# Side-chain changes in a minibinder against Spo0A

The target is a sporulation initiation factor Spo0A C-terminal domain-containing protein from *Neglectibacter timonensis*, possibly a single domain of it: MTNSTGTAGGLLDRVAKHRTRIGYGYLETAVELVIRKGVFPAKGLMKLYGEIAEREKKSARTVSRDIARAVEDLWECGDVKLLQKLLDRQMISGTSPGETIFLLANYLSGGKIRLK

The starting binder has 69 residues: QNYEGWTEEELRRERRFGIYAYAARTQLDAGFIENAIETLAYILDRGLVKSPYAKRKIAEFRRKLAKAL

Predicted complex (target, then binder):
């Protein structure tokens, strides 16, 4: 199955080395929720994780931990050069989970994500 | 930008600057003026403009924003 880089799933399929780790599913959902809402909750990241946790029947802390591990895996093991090319940036490594969610959502939406 | 001798805090700040400056630029280039203004306000409010590079990039962005208004 081939997903385009126009969706969160498609982009992660192209750049994530260990794509099947559960945290990538949560990361994909987080990016999709931010795109749908059009707002990134800079101070309310755990509230976003709580929404995912309710859907997945997990704790918000579990979702947070798994996303953090996926984001670490993405920047440590993923196709960082492709990400840098798509994001037109050189300094991407070490990006936090929240910053990664915002970056991907803003890219995929074409600049439509407001910071709240 | 040469990062030699920077503390971890300075590196994190510059990384954050880069992320939100890129977002502001893409928002402005796409014609989402209100989004770009909000992102600029966020950058300034969080004190992210400290390095000579960041100051130069923000000055450039402000000029571009002024032309779009």
């Amino acid at each position: 199955m081939t997903n385009s880089t126009g969706t969160a799933g498609g982009l992660l399929d192209r750049v994530a080395k260990h794509r099947t780790r559960i945290g990538y599913g949560y990361l994909e959902t987080a990016v999709e929720l931010v795109i749908r809402k059009g707002v990134f909750p800079a101070k309310g990241l755990m509230k976003l994780y709580g929404e995912i946790a309710e859907r997945e029947k997990k704790s918000a802390r579990t979702v947070s931990r798994d996303i953090a591990r996926a984001v670490e895996d993405l920047w440590e093991c993923g196709d960082v050069k492709l990400l840098q090319k798509l994001l037109d940036r050189q300094m991407i490594s070490g990006t936090s989970p929240g910053e990664t969610i915002f970056l991907l959502a803003n890219y995929l939406s074409g600049g439509k994500i407001r910071l709240k | 930008q040469n990062y030699e001798g920077w503390t971890e805090e300075e590196l994190r700040r510059e990384r954050r600057f880069g992320i939100y400056a890129y977002a502001a630029r893409t928002q402005l280039d796409a014609g989402f003026i209100e989004n770009a203004i909000e992102t600029l306000a966020y950058i300034l409010d969080r004190g992210l403009v400290k390095s000579p590079y960041a100051k130069r990039k923000i000055a450039e962005f402000r000029r571009k924003l002024a032309k779009a208004l």

The site combines helical target residues, including L87, E99, F102, L103 and N106, with loops around R89–G94 and G110–L115. The binder meets it with helices 1 and 2 and nearby loops. Each design changes the parent sequence, meaning the best binder so far, and is compared with it. None of these binders has been made or assayed, so all structures and binding effects are predictions.

## 1. Q27N and R46Q

With Q27N and R46Q, the design scores far below the parent sequence. Binder Q27, on helix 1, lies against target G111 and hydrogen-bonds to the backbone of I113, while binder R46 only grazes target K43. The variant has no reliable placement on the target. Asparagine keeps the amide but is one carbon shorter, so it may not reach that backbone.

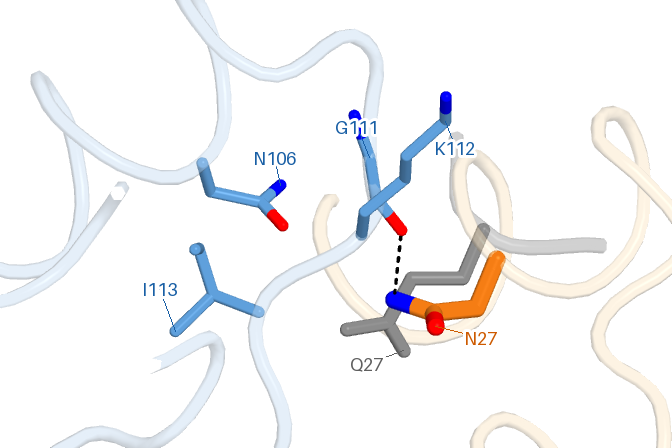
Q27N beside target N106 and G111–I113, with the old side chain gray, the new one orange and target residues blue. In every panel, a dashed line is a polar contact in that particular model; only those that persist from model to model count as bonds in the text.

## 2. R15F and E38D

The predicted effect of R15F and E38D is strongly negative. In the parent, R15 on helix 1 contacts target M91 and G94 and hydrogen-bonds to the S93 backbone, and E38 on helix 2 forms a salt bridge with target R114. The new complex is too uncertain to interpret. Phenylalanine cannot donate that hydrogen bond, and aspartate offers its charge on a shorter arm; either could matter.

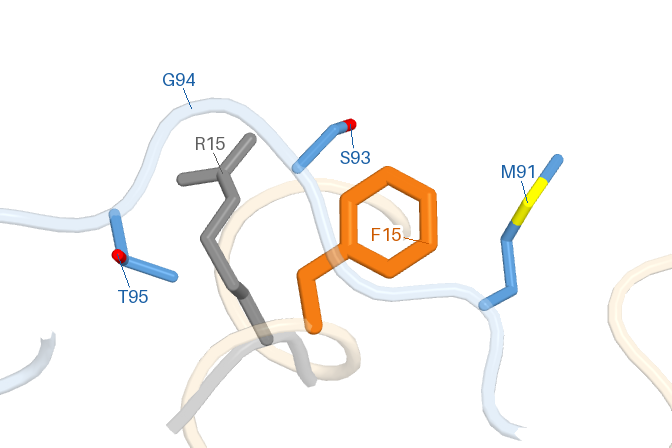
R15F with target M91 and S93–T95.

## 3. R16W and A30F

R16W together with A30F ranks far lower. Binder R16 forms a salt bridge with target E99, and A30, at the end of helix 1, just brushes target G110. No dependable binding mode emerges. Both changes introduce large, rigid rings, so crowding at one position or both is a plausible cause.

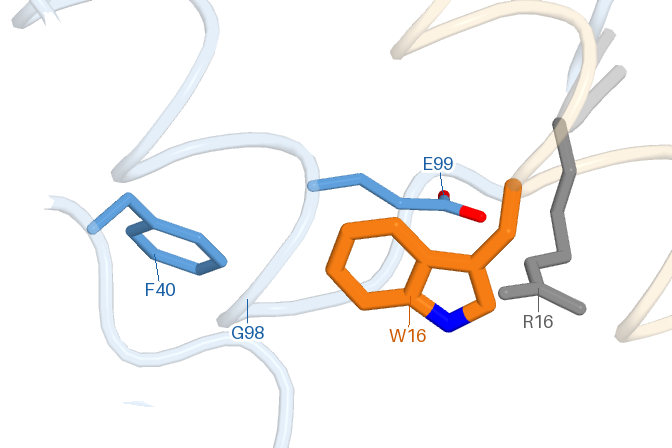
R16W near target F40, G98 and E99.

## 4. R15L and A23M

The design carrying R15L and A23M underperforms badly in silico. The parent's R15 hydrogen-bonds to the target's S93 backbone, and its A23 rests on target F102; the variant cannot be positioned with confidence. Leucine has no polar group to offer the loop, and methionine's long, flexible chain may fit poorly against F102.

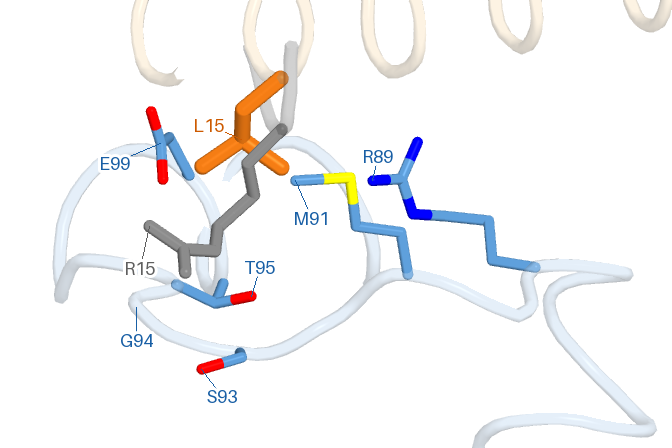
R15L among target R89, M91, S93–T95 and E99.

## 5. G18M and Q27W

G18M and Q27W are predicted to impair binding severely. Binder G18, within helix 1, hydrogen-bonds through its backbone to target R89, and Q27 bonds to the target's I113 backbone. The variant's orientation is unresolved. A side chain at 18 could obstruct the approach of R89, while tryptophan may be too broad for the space beside target G111.

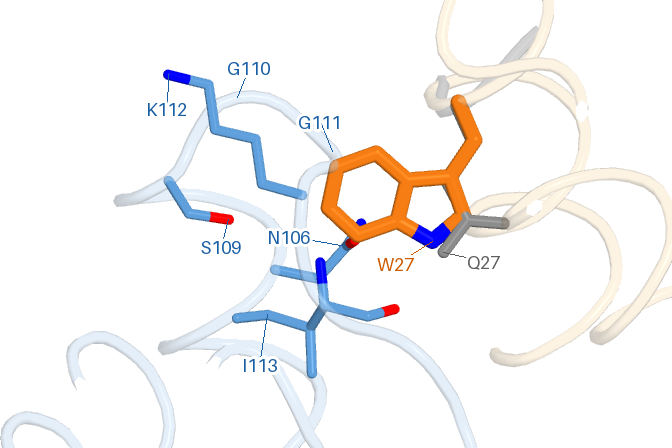
Q27W, overlaid on the parent's pose, with target N106 and S109–I113.

## 6. G18P and N35D

Combining G18P with N35D gives a much lower ranking. Binder G18 bonds to target R89, and N35 on helix 2 to the backbone of target G111; no trustworthy complex is predicted once they are replaced. Proline tends to distort a helix. Aspartate has asparagine's shape but cannot donate a hydrogen bond, a drawback if its partner is a backbone carbonyl.

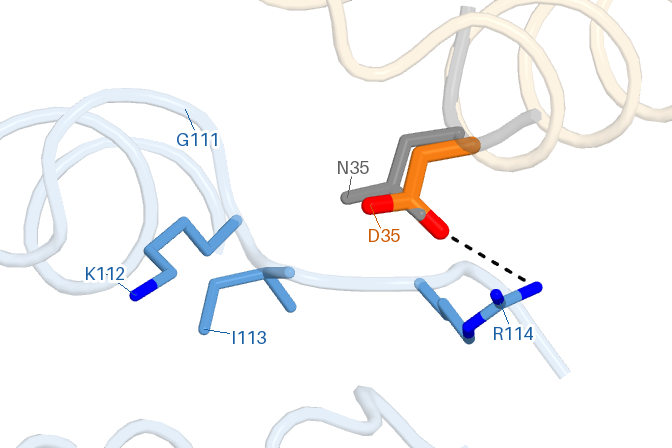
N35D alongside target G111–R114.

## 7. L11Q, R15Q and Y20F

With L11Q, R15Q and Y20F, all on helix 1, the design scores below the parent. Position 11 gives up a marginal contact with target M91. Q15 still touches target M91 and hydrogen-bonds to S93, but loses G94. F20 keeps the tyrosine's contacts with target F102 and L115 and adds E99. Elsewhere, binder T26 loses its hydrogen bond to target N106. The weakened contacts may explain the decline, while the surviving pose suggests that a polar side chain at 15 can partly replace arginine.

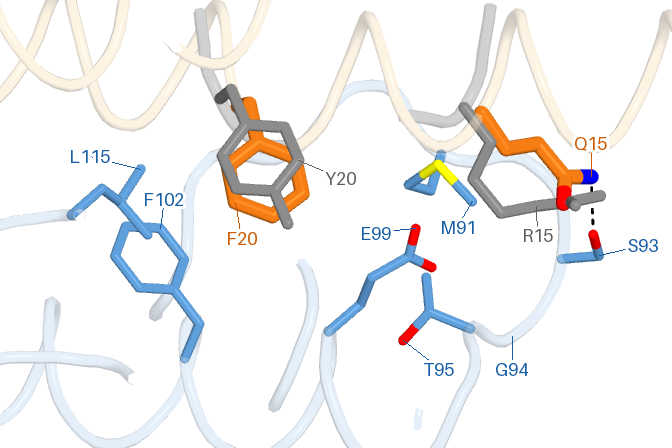
R15Q and Y20F with target M91, S93–T95, E99, F102 and L115.

## 8. G18N and A21Y

G18N and A21Y have a large negative predicted effect. The parent's G18 bonds to target R89, whereas A21, on the same helix, makes no lasting target contact. Where the variant would sit is unclear. Added volume at 18 again may keep R89 from the binder backbone, though tyrosine could also disturb the binder's own packing.

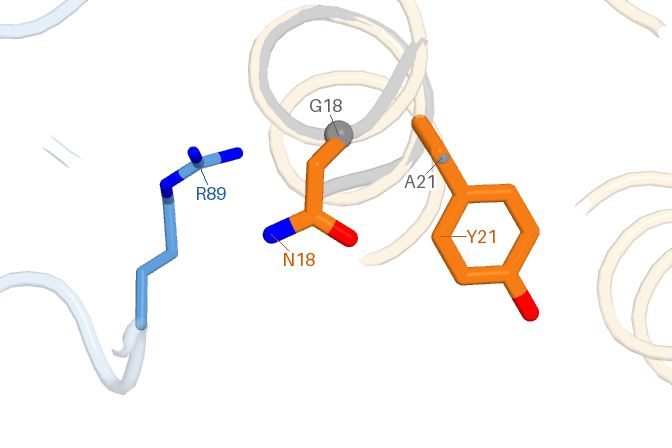
G18N and A21Y, overlaid on the parent's pose, near target R89.

## 9. Q27E and R46H

The pair Q27E and R46H ranks well below the parent sequence. Binder R46 has only a glancing contact with target K43, while Q27 bonds to the target's I113 backbone. The variant yields no credible arrangement. Glutamate matches glutamine in length but lacks its donor group, which suggests that reach alone is insufficient at 27.

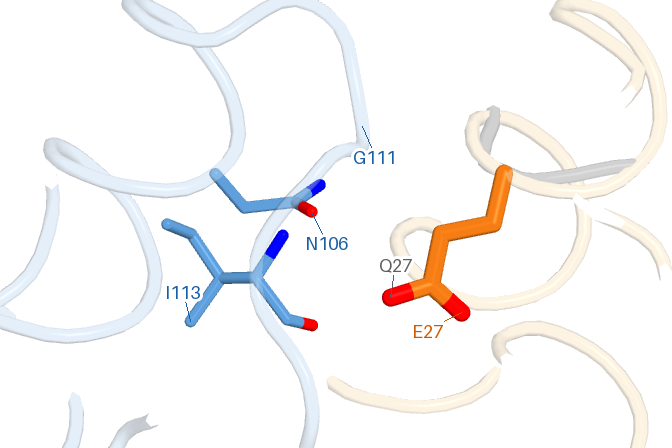
Q27E, overlaid on the parent's pose, with target N106, G111 and I113.

## 10. T7S, Q27E and N35L

T7S, Q27E and N35L together score far below the parent. Binder T7 lies in a loop with no persistent target contact, but Q27 and N35 bond to the target backbone at I113 and G111. The prediction settles on no reliable pose, possibly because both amides that hold this loop are gone.

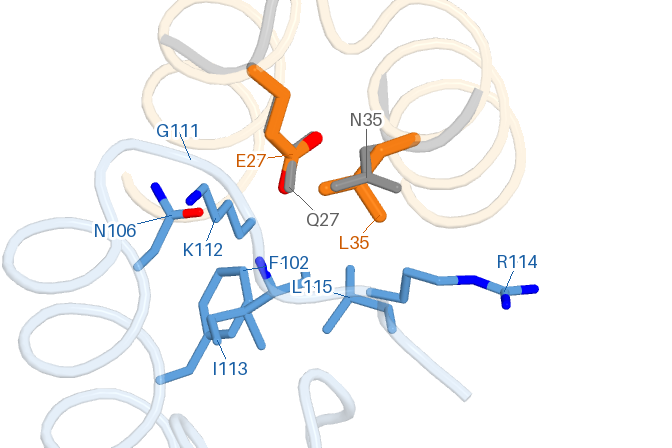
Q27E and N35L, overlaid on the parent's pose, with target F102, N106 and G111–L115.

## 11. Q27Y and T39A

Q27Y with T39A is predicted to impair binding greatly. In the parent, Q27 fits against target G111, and T39 on helix 2 touches target L115. The new interface cannot be modelled with confidence. Tyrosine's rigid ring is unlikely to reproduce glutamine's backbone hydrogen bond, and alanine offers L115 less surface.

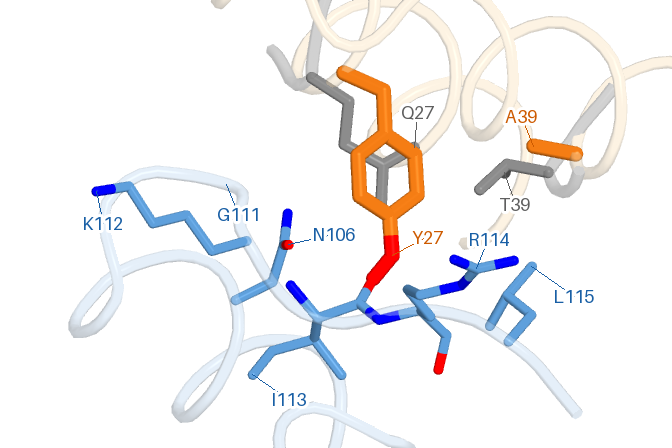
Q27Y and T39A with target N106 and G111–L115.

## 12. R16E and F32H

The design with R16E and F32H outperforms the parent in silico. E16 still touches target E99, but the salt bridge becomes a close pairing of like charges. H32, in the loop between helices 1 and 2, keeps phenylalanine's contacts with target G111 and K112, and binder Y22 gains a contact with target L103. A more polar ring may suit the target loop, though the contacts do not clearly explain the gain. The salt bridge at 16 appears dispensable. Both changes enter the parent sequence.

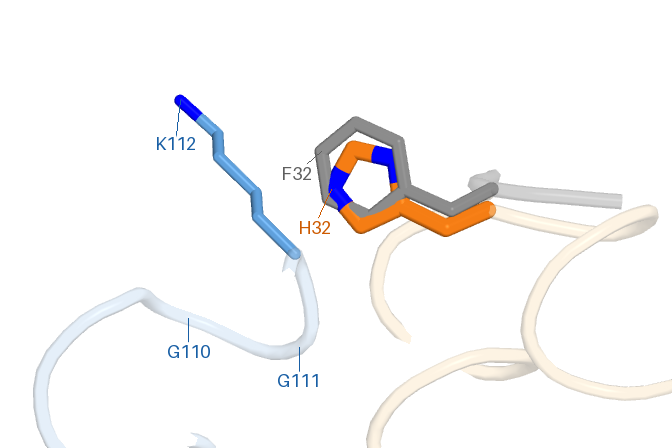
F32H against target G110–K112.

## 13. R15E and E38G

R15E and E38G send the design far down the ranking. In the updated parent, R15 contacts target I92 and bonds to the backbones of S93 and G94, while E38 pairs with target R114. No convincing complex remains. Glutamate cannot donate hydrogen bonds to the loop, and glycine both removes the salt bridge and tends to loosen a helix.

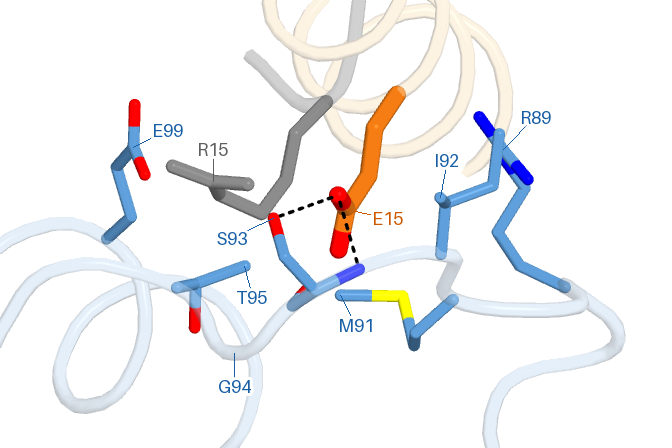
R15E among target R89, M91–T95 and E99.

## 14. R25M, Q27E and H32P

For R25M, Q27E and H32P, the predicted effect is sharply negative. The parent's R25, on helix 1, sits near the like charge of target R89; Q27 now bonds to target N106 as well as I113; and H32 covers target G111 and K112. The variant's placement is uncertain. Any relief of repulsion at 25 is apparently outweighed by the lost amide, a proline-stiffened loop, or both.

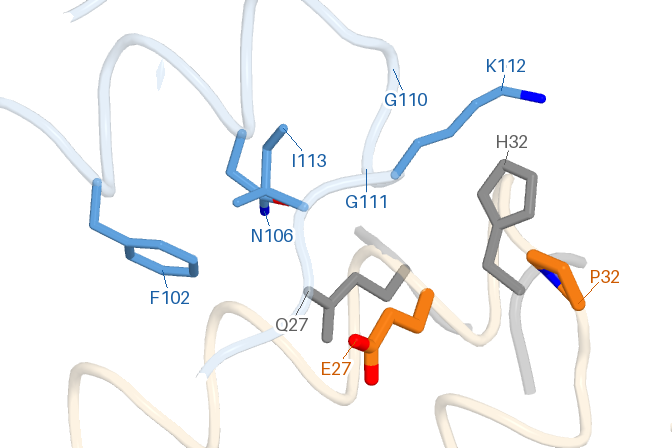
Q27E and H32P with target F102, N106 and G110–I113.

## 15. A23I and R62E

A23I and R62E are predicted to improve binding. Where alanine touched only target F102, I23 also reaches L103 and N106. Position 62, on helix 3, has no stable target contact before or after. Binder N35 gains a contact with target R114, while the Y22–D88 and T39–L115 contacts and the Q27–N106 hydrogen bond (binder residue first) are lost. Better filling of the hydrophobic patch by a branched side chain is the likeliest explanation, although R62E may contribute indirectly. Both changes are carried forward.

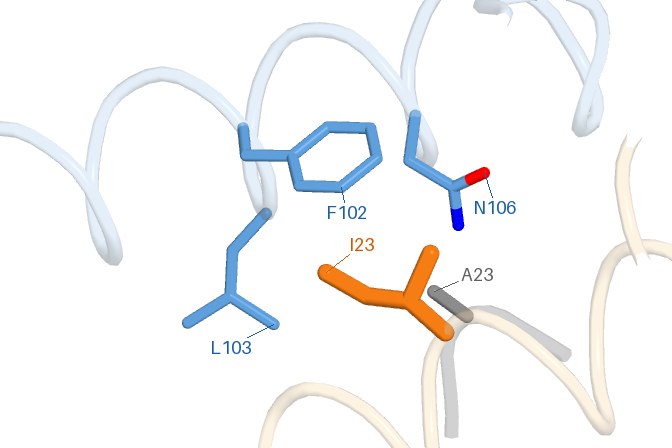
A23I against target F102, L103 and N106.

## 16. I19V, I33V and T39V

With I19V, I33V and T39V, the design ranks higher than its parent. V19 on helix 1 keeps target E99 and L103 but releases T95, and position 33 still makes no regular target contact. V39 packs against target F102 and L115, which threonine only skimmed, and binder Q27 recovers its bond to target N106. Exchanging a hydroxyl for a methyl at 39 plausibly suits these nonpolar neighbours, but its effect is not isolated. All three changes join the parent sequence.

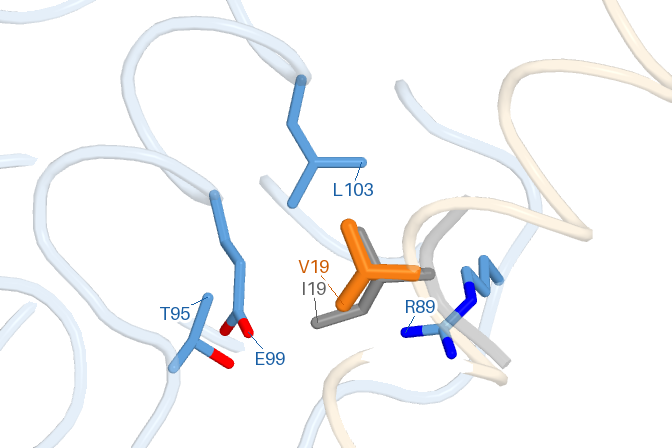
I19V with target R89, T95, E99 and L103.

## 17. Q27M, N35I and E38D

Q27M, N35I and E38D leave the design scoring far below the parent. The original residues all bond to the target's terminal loop: Q27 to I113, N35 to G111, and E38 to both R114 and the L115 backbone. The variant has no well-defined pose. Nonpolar side chains cannot replace the amides' hydrogen bonds, and aspartate may fall short of its partners. The parent is retained.

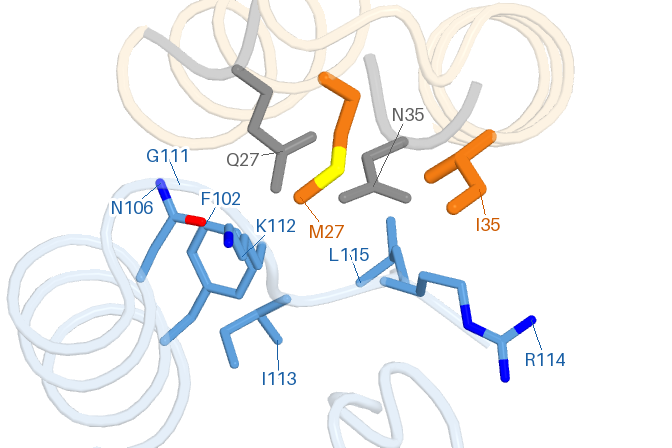
Q27M and N35I with target F102, N106 and G111–L115.

## What the target wants from a binder

The best design is design 16, which ranks far above the start and has a confidently predicted interface: QNYEGWTEEELRREREFGVYAYIARTQLDAGHVENAIEVLAYILDRGLVKSPYAKRKIAEFERKLAKAL

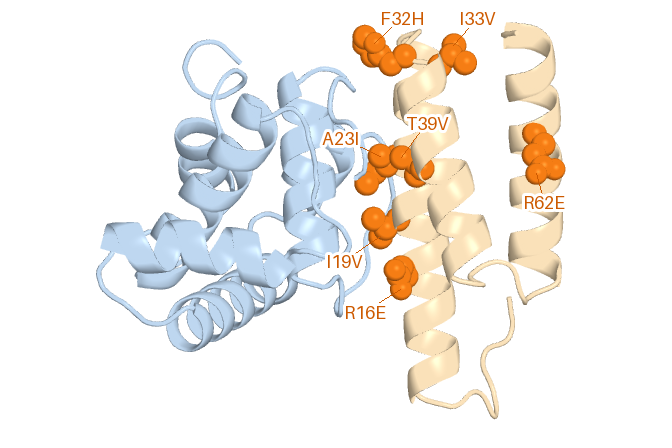
The final complex, with the target pale blue, the binder pale orange and side chains that differ from the start as orange spheres.

The predictions favor a hydrophobic centre bordered by hydrogen bonds. Binder V19, Y20, Y22, I23, V39 and Y42 cover the target surface formed by A42, L87, F102, L103 and L115. Compact, branched, nonpolar side chains appear to suit 19, 23 and 39, alongside aromatic rings at 20, 22 and 42.

Along the target's G110–L115 loop, the preferred binder residues are the amides Q27 and N35, the full-length acid E38, and H32, which finally bonds to the G110 backbone. T26 and Q27 also bond to target N106. On the other flank, the predictions favor glycine at 18, leaving room for target R89, and arginine at 15, which ends up bonding to the target's G94 backbone and pairing with E99. Position 16 tolerates an acid.

Changes to avoid are those that add a side chain at 18, remove the hydrogen-bond donor at 15 or 35, replace glutamine at 27, or shorten the acid at 38. Because every design combines changes, these preferences are inferences from recurring patterns in the predictions.